The target is an isochorismatase from Kurthia, possibly a single domain of it.

Target sequence: MTKEQFLAVMDDFVDGAIGEVALDESLQYVGVDSMRMMMAVEAFRASGSDVTFVELVRNPTLAAWMERIVK

Starting nanobody, numbered sequentially along its chain: QVQLVESGGSLVQPGGSLRLSCAASGRTLHVLTMGWFRQAPGKEREFVAAIVLYNGKTNYADSAKGRFTLSRDNTKNTVYLQMNSLKPDDTAVYYCAASDLLIPTTNPREYDYWGQGTQVTVSS

The two are predicted to dock like this:
Amino acid sequence: MTKEQFLAVMDDFVDGAIGEVALDESLQYVGVDSMRMMMAVEAFRASGSDVTFVELVRNPTLAAWMERIVK
Amino acid sequence: QVQLVESGGSLVQPGGSLRLSCAASGRTLHVLTMGWFRQAPGKEREFVAAIVLYNGKTNYADSAKGRFTLSRDNTKNTVYLQMNSLKPDDTAVYYCAASDLLIPTTNPREYDYWGQGTQVTVSS
């Protein structure tokens, strides 16, 4: 998954505009709850990632998810 | 560590065109916005244009609108500034900048990485 593809997916999961989200801000503050995290895992895995839900919940930030998921 | 390398600065006649390039290398995962600033002698560094890399959203200074076009090639982590209808007032050192923000901000303090600059001179 490219950085561009990752950010396009995340723009659909956050409340409001992704431009208002800092890389180190908790995604929970922008509407990414456990249900959205599970949906995001499904989207990332459909794109060929081996990421797990537990990995995303441990550090729910754009920076941490990019480090794990972006090739 | 992100390195930004500008190229394309030159001497041109008024009304001419130039294309500037800026390539980002190193740890570019969090390079999310790239832009151009310029500084003429005795003046403060001023915003020219910026682009959010993932979606192509742009912002142009009023002095650039209609004459300059910012584009990107994400496979090369490179942005291009096409400058047309150049005027003597466009003479400056042009600096590439990069940010981890997803907004094409005009504030130079919000850019974490800077190139060394490329000289553009518009003179008869």
């Amino acid at each position: 998954m490219t950085k561009e593809q990752f950010l396009a997916v995340m723009d659909d999961f956050v409340d409001g505009a992704i431009g208002e989200v800092a890389l180190d801000e908790s995604l929970q503050y922008v509407g990414v709850d456990s249900m959205r995290m599970m949906m995001a895992v499904e989207a990332f895995r459909a794109s060929g990632s081996d990421v797990t839900f537990v990995e995303l919940v441990r550090n729910p930030t754009l920076a941490a998810w990019m480090e794990r998921i972006v090739k | 560590q992100v390195q930004l390398v500008e190229s394309g600065g030159s001497l041109v006649q008024p009304g001419g065109s130039l294309r500037l390039s800026c390539a980002a290398s190193g740890r570019t995962l969090h390079v999310l916005t790239m832009g151009w600033f310029r500084q003429a002698p005795g003046k403060e560094r001023e915003f020219v244009a910026a682009i959010v890399l993932y979606n192509g959203k742009t912002n142009y200074a009023d002095s650039a609108k209609g004459r300059f076009t910012l584009s990107r090639d994400n496979t090369k982590n490179t942005v291009y500034l096409q400058m047309n209808s150049l005027k003597p007032d466009d003479t400056a050192v042009y600096y590439c900048a990069a940010s981890d923000l997803l907004i094409p901000t005009t504030n130079p303090r919000e850019y974490d990485y800077w190139g060394q600059g490329t000289q553009v001179t518009v003179s008869s």

All structures and outcomes described here are model predictions, not experimental measurements.

The first variant makes the replacement I103R in the nanobody's CDR3, where the isoleucine rests against target G19. By the model, it is much more likely to bind than the starting design. R103 forms a hydrogen bond to the backbone of G19. Glycine offers no side chain to pack against, so a long residue that can donate a hydrogen bond probably makes better use of this spot. The variant becomes the parent, the best design so far, on which further replacements are made.

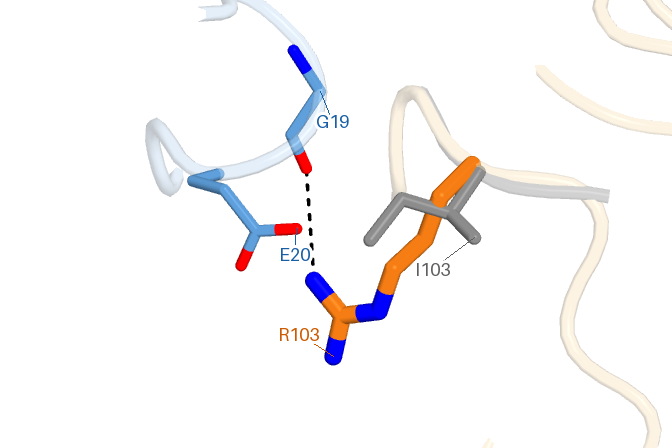
I103R beside target G19 and E20, with the old side chain in gray, the new one in orange and target residues in blue. Dashes in these pictures mark polar contacts in a single prediction; the description keeps to bonds found in a majority of the models.

Y54F removes a hydroxyl group from CDR2. The tyrosine packs against target E4, L7, A8 and I18 and forms a hydrogen bond with D11. Computed binding goes up. F54 gives up the hydrogen bond but touches all the same residues, D11 included. The ring's packing seems to be what matters, and the hydrogen bond may not have repaid the cost of stripping water from the polar groups. F54 joins R103 in the parent.

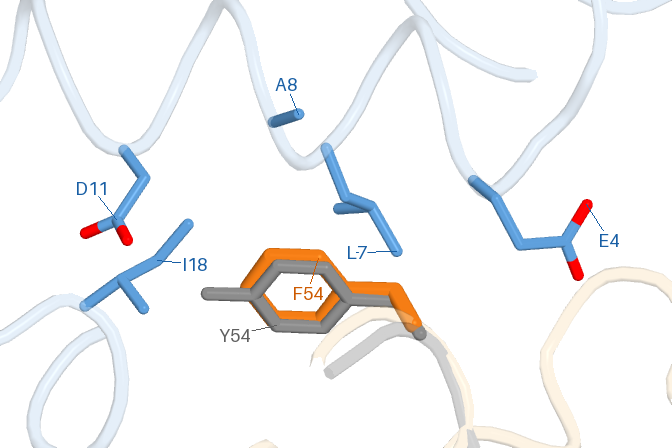
Y54F among target E4, L7, A8, D11 and I18.

In CDR1, L32Y replaces a leucine that lies against target K3 and L23. The calculation strongly disfavors this variant. The model no longer places the nanobody on the target with confidence, so there are no new contacts to read. A rigid phenol ring may be too long for the space that leucine fills. The parent keeps L32.

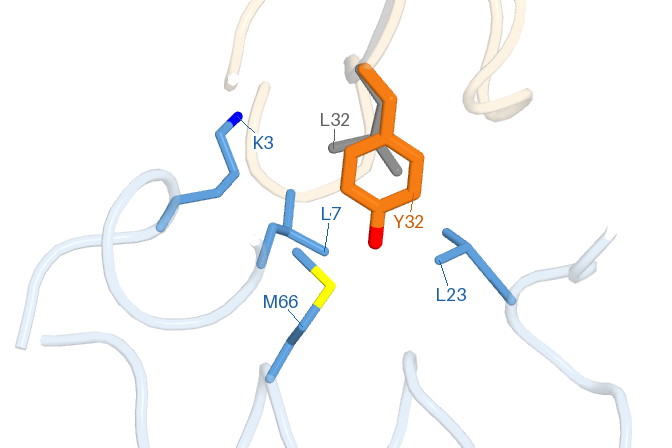
L32Y laid onto the parent's pose, near target K3, L7, L23 and M66.

The next variant combines L29W in CDR1 with L102Y in CDR3. L29 packs against target M66, E67 and V70 while its backbone hydrogen-bonds to K3, and L102 contacts target L7 and I18. The pair comes out far behind in the prediction, with no dependable arrangement of the complex. Either aromatic ring could crowd a site suited to leucine, but their effects cannot be separated. Neither is kept.

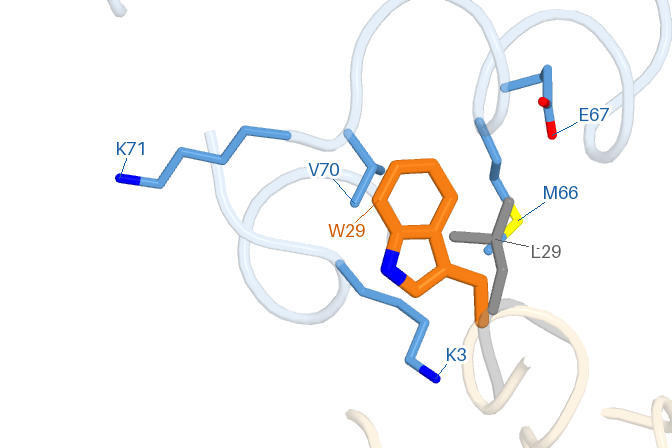
L29W laid onto the parent's pose, with target K3, M66, E67, V70 and K71.

L29F is now paired with F54Y, changing the leucine on target M66, E67 and V70 and the ring on target E4, L7, A8, D11 and I18. Computed binding falls sharply, and the nanobody's position becomes uncertain. Tyrosine at 54 was compatible with a well-defined complex earlier, so suspicion falls mainly on F29, although this variant alone cannot establish that. The parent is unchanged.

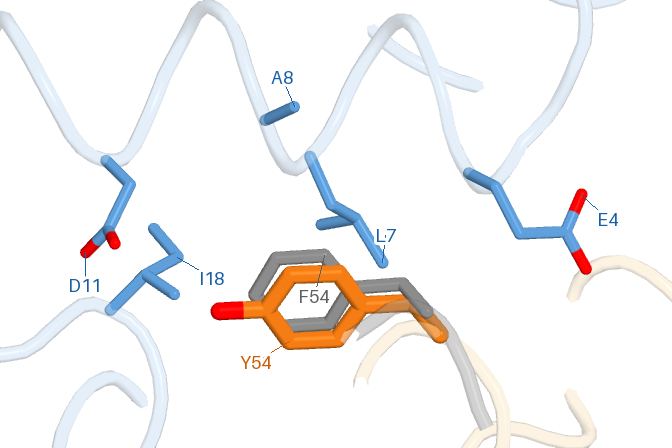
F54Y with target E4, L7, A8, D11 and I18.

V31Q puts a longer, polar side chain into CDR1, at a residue whose contact is a backbone hydrogen bond to target K3. This variant is far less likely to bind, by the model, and yields no reliable complex. Glutamine has the same backbone groups as valine, so the contacts do not explain the loss directly. Perhaps the compact, branched valine helps shape the loop. V31 stays.

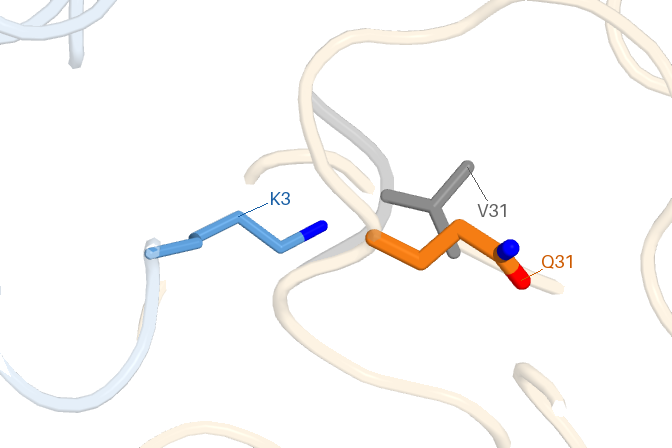
V31Q laid onto the parent's pose, next to target K3.

T28S takes a methyl group from another CDR1 residue that hydrogen-bonds to target K3 through its backbone. The modelled interface deteriorates severely, leaving no trustworthy pose. Nothing in the contacts accounts for so large an effect. One possibility is that threonine, branched at its beta carbon, restrains the backbone in a way that serine cannot. The parent retains T28.

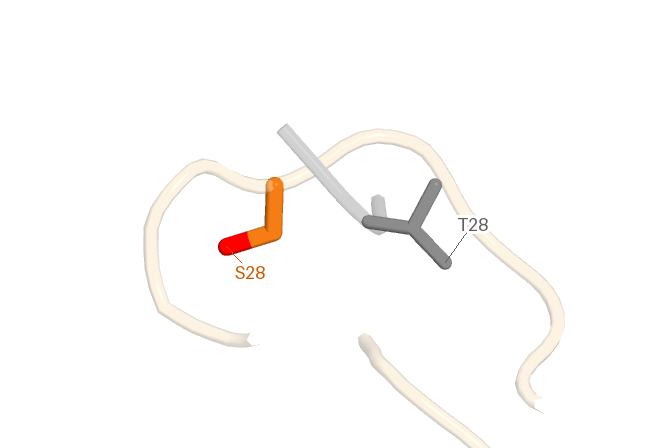
T28S laid onto the parent's pose, with no target residue close enough to draw.

V31Y tries an aromatic ring in place of the valine whose backbone bonds to target K3. The prediction puts it well behind the parent, and the model cannot settle on a docking position. Both a flexible amide and a ring have now fared badly here, which fits a role for valine in the loop's own structure. The replacement is dropped.

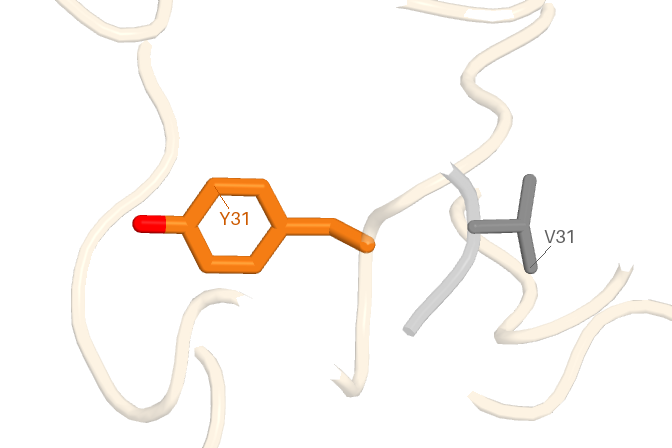
V31Y, with no target residue near enough to be shown.

Two neighbors in CDR3 change together in L102N and R103T. The leucine packs on target L7 and I18, and the arginine lies against target G19 and hydrogen-bonds to its backbone. The variant is heavily disfavored by the calculation and has no clear binding mode. Asparagine is a poor partner for hydrophobic side chains, and threonine may be too short to reach G19. Either could be responsible, and the parent keeps both of its residues.

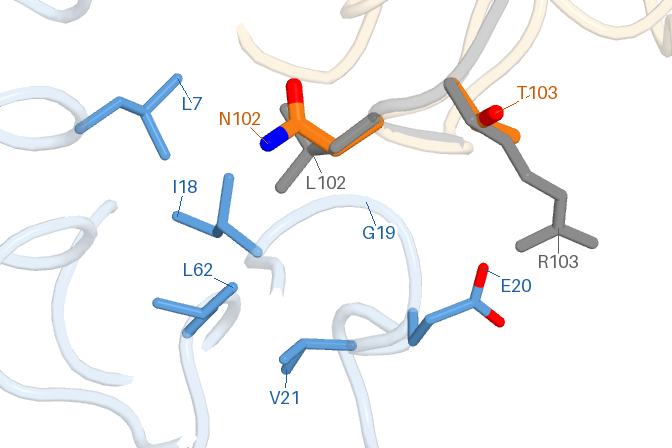
L102N and R103T laid onto the parent's pose, with target L7, I18, G19, E20, V21 and L62.

L29I and L32A alter the CDR1 leucines, the first touching target M66, E67 and V70 and the second target K3 and L23. Computed binding drops steeply, and no convincing complex emerges. Isoleucine moves the branch point toward the backbone, while alanine removes most of the side chain. Both could loosen the packing, though neither is tested alone here. The pair is set aside.

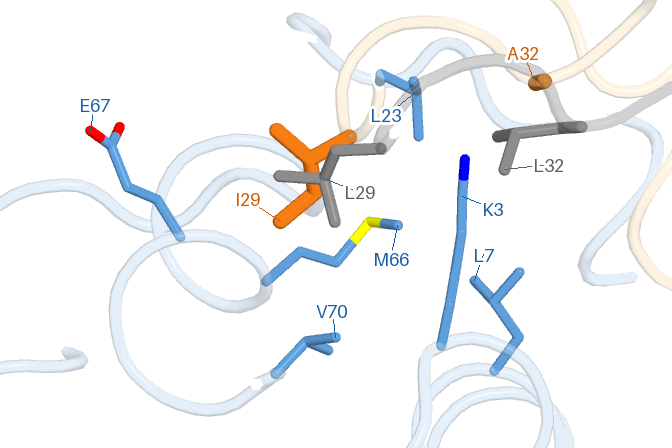
L29I and L32A with target K3, L7, L23, M66, E67 and V70.

F54S exchanges the CDR2 ring that covers target E4, L7, A8, D11 and I18 for a small polar group. By the model, binding becomes much less likely, and the pose is no longer well defined. Serine cannot span the surface that phenylalanine or tyrosine covers, so lost hydrophobic packing is the probable cause. F54 remains.

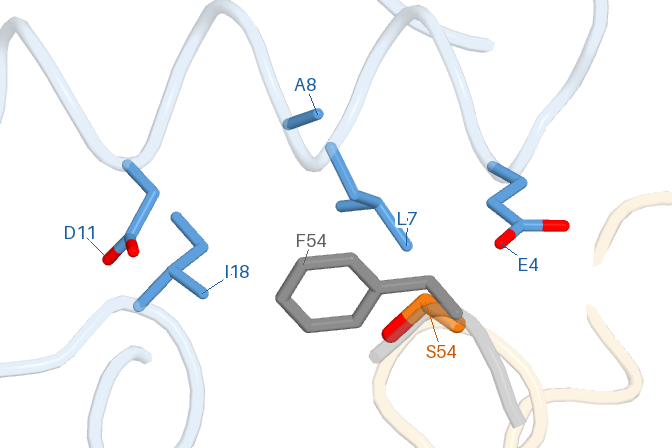
F54S facing target E4, L7, A8, D11 and I18.

L29F is next made by itself, at the leucine that sits against target M66, E67 and V70. It comes out far behind in the prediction, without a credible placement on the target. This replacement is therefore enough to cause a loss like the one seen when it was paired with F54Y. Phenylalanine is hydrophobic too, so the difficulty is probably its size or flat shape. The parent keeps L29.

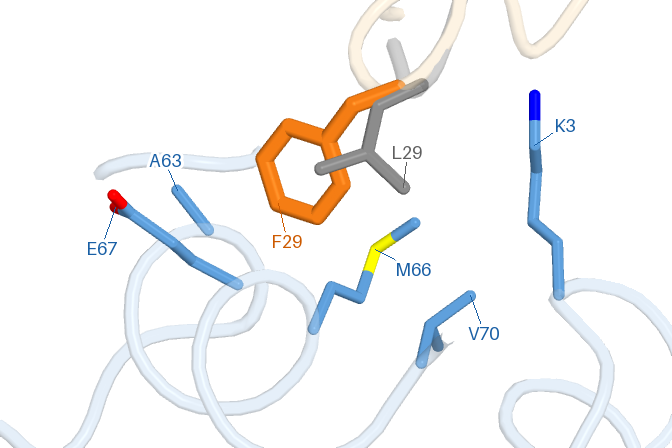
L29F beside target K3, A63, M66, E67 and V70.

F54R brings a positive charge to the position where the ring touches target E4 and D11 as well as L7, A8 and I18. The modelled interface deteriorates badly, and the model loses confidence in the complex. Arginine could in principle pair with either acidic residue, but the nonpolar part of this patch apparently counts for more, and a ring suits it better. The parent stays as it is.

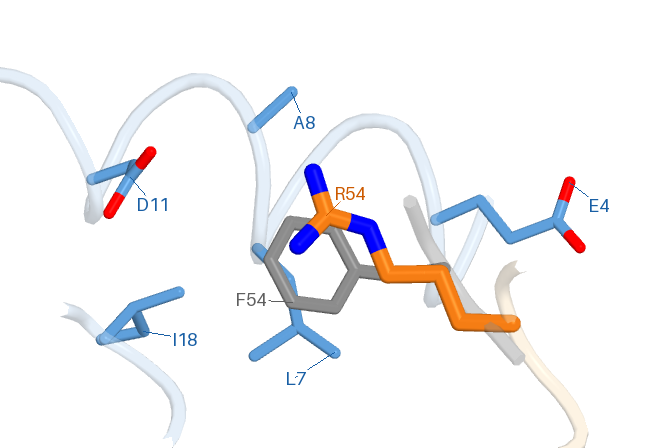
F54R among target E4, L7, A8, D11 and I18.

L101K and P108E introduce opposite charges into CDR3, at positions that have no steady contact with the target. This variant is favored by the calculation. Neither K101 nor E108 makes a lasting target contact, so the contacts do not explain the gain. A changed loop shape or a more polar surface might contribute, and neither replacement can be credited separately. Both are carried forward in the new parent.

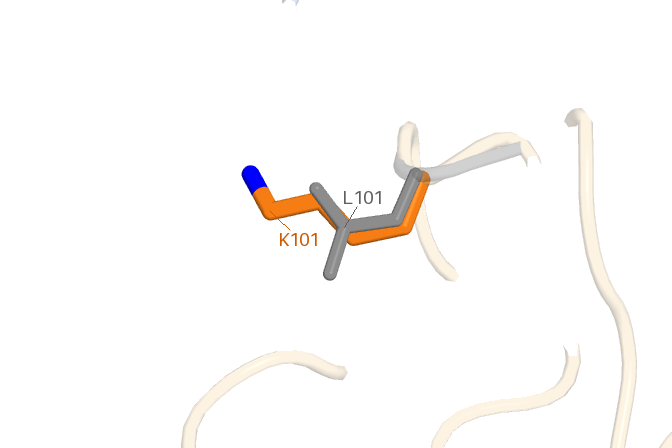
L101K, with no target residue within drawing distance.

D100E lengthens an acidic CDR3 side chain that only grazes target L23. Computed binding goes down by a wide margin, and the docking becomes unreliable. So slight a contact hardly explains the result. The charge is the same, which suggests that the shorter aspartate fits the local space or supports the loop better. D100 is retained.

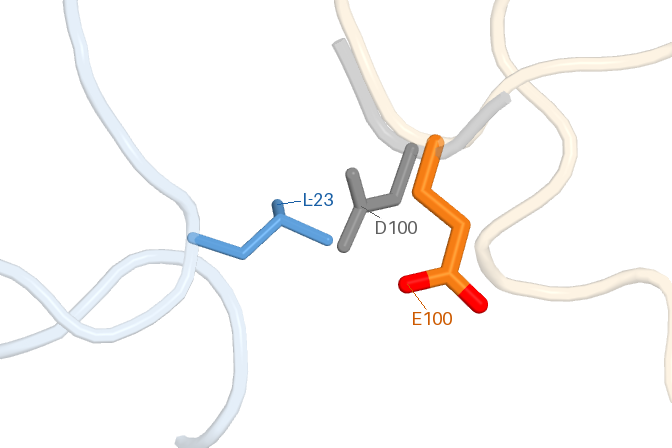
D100E near target L23.

L29V shortens the CDR1 leucine that packs on target M66, E67 and V70. The calculation strongly disfavors it and finds no secure pose. Valine may not reach far enough across the patch. Since phenylalanine also fares poorly, the site seems to select for leucine's particular length and shape. The parent is unchanged.

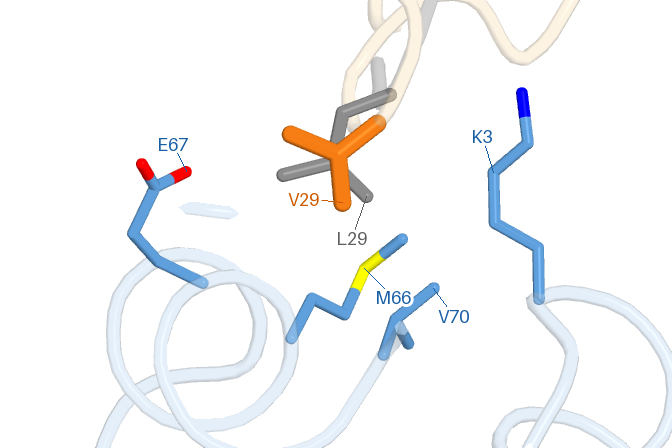
L29V with target K3, M66, E67 and V70.

The best design overall carries Y54F, L101K, P108E and I103R. It comes out far ahead of the starting nanobody in the prediction, and its interface is modelled with confidence.

Final sequence: QVQLVESGGSLVQPGGSLRLSCAASGRTLHVLTMGWFRQAPGKEREFVAAIVLFNGKTNYADSAKGRFTLSRDNTKNTVYLQMNSLKPDDTAVYYCAASDKLRPTTNEREYDYWGQGTQVTVSS

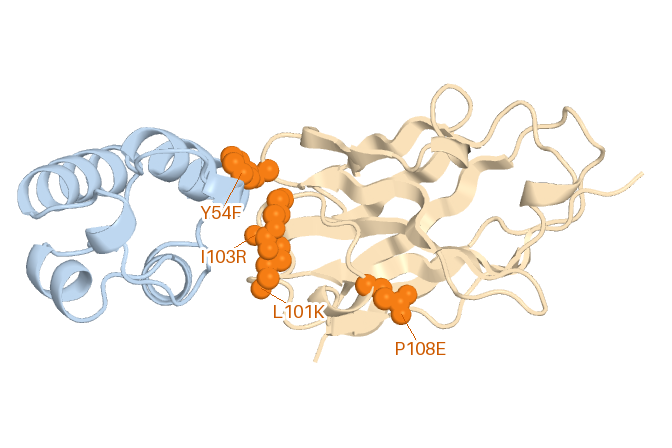
The whole final complex, with the target in pale blue, the nanobody in pale orange and side chains that differ from the start as orange spheres.

For this target, the predictions favor a binder that preserves the starting CDR1. The backbones of T28, L29 and V31 hydrogen-bond to target K3, L29 covers target M66, E67 and V70, and L32 rests on target K3 and L23. Binder H30, on target L23 and M66, and framework N74, on target E4, also contribute contacts but are untested.

At binder position 54, the predictions favor an aromatic ring against the patch around target L7, A8 and I18, with phenylalanine ahead of tyrosine and well ahead of serine or arginine. In CDR3 they favor arginine at 103, bonding to the backbone of target G19, and lysine at 101 together with glutamate at 108. Leucine at 102 supplies hydrophobic packing on target L7 and I18, though its alternatives appear only in combinations.

The changes to avoid, by the model, are resizing the CDR1 leucines, putting glutamine or tyrosine at 31, and removing the ring at 54. Even T28S and D100E are strongly disfavored, so a conservative replacement with little side-chain contact cannot be assumed harmless.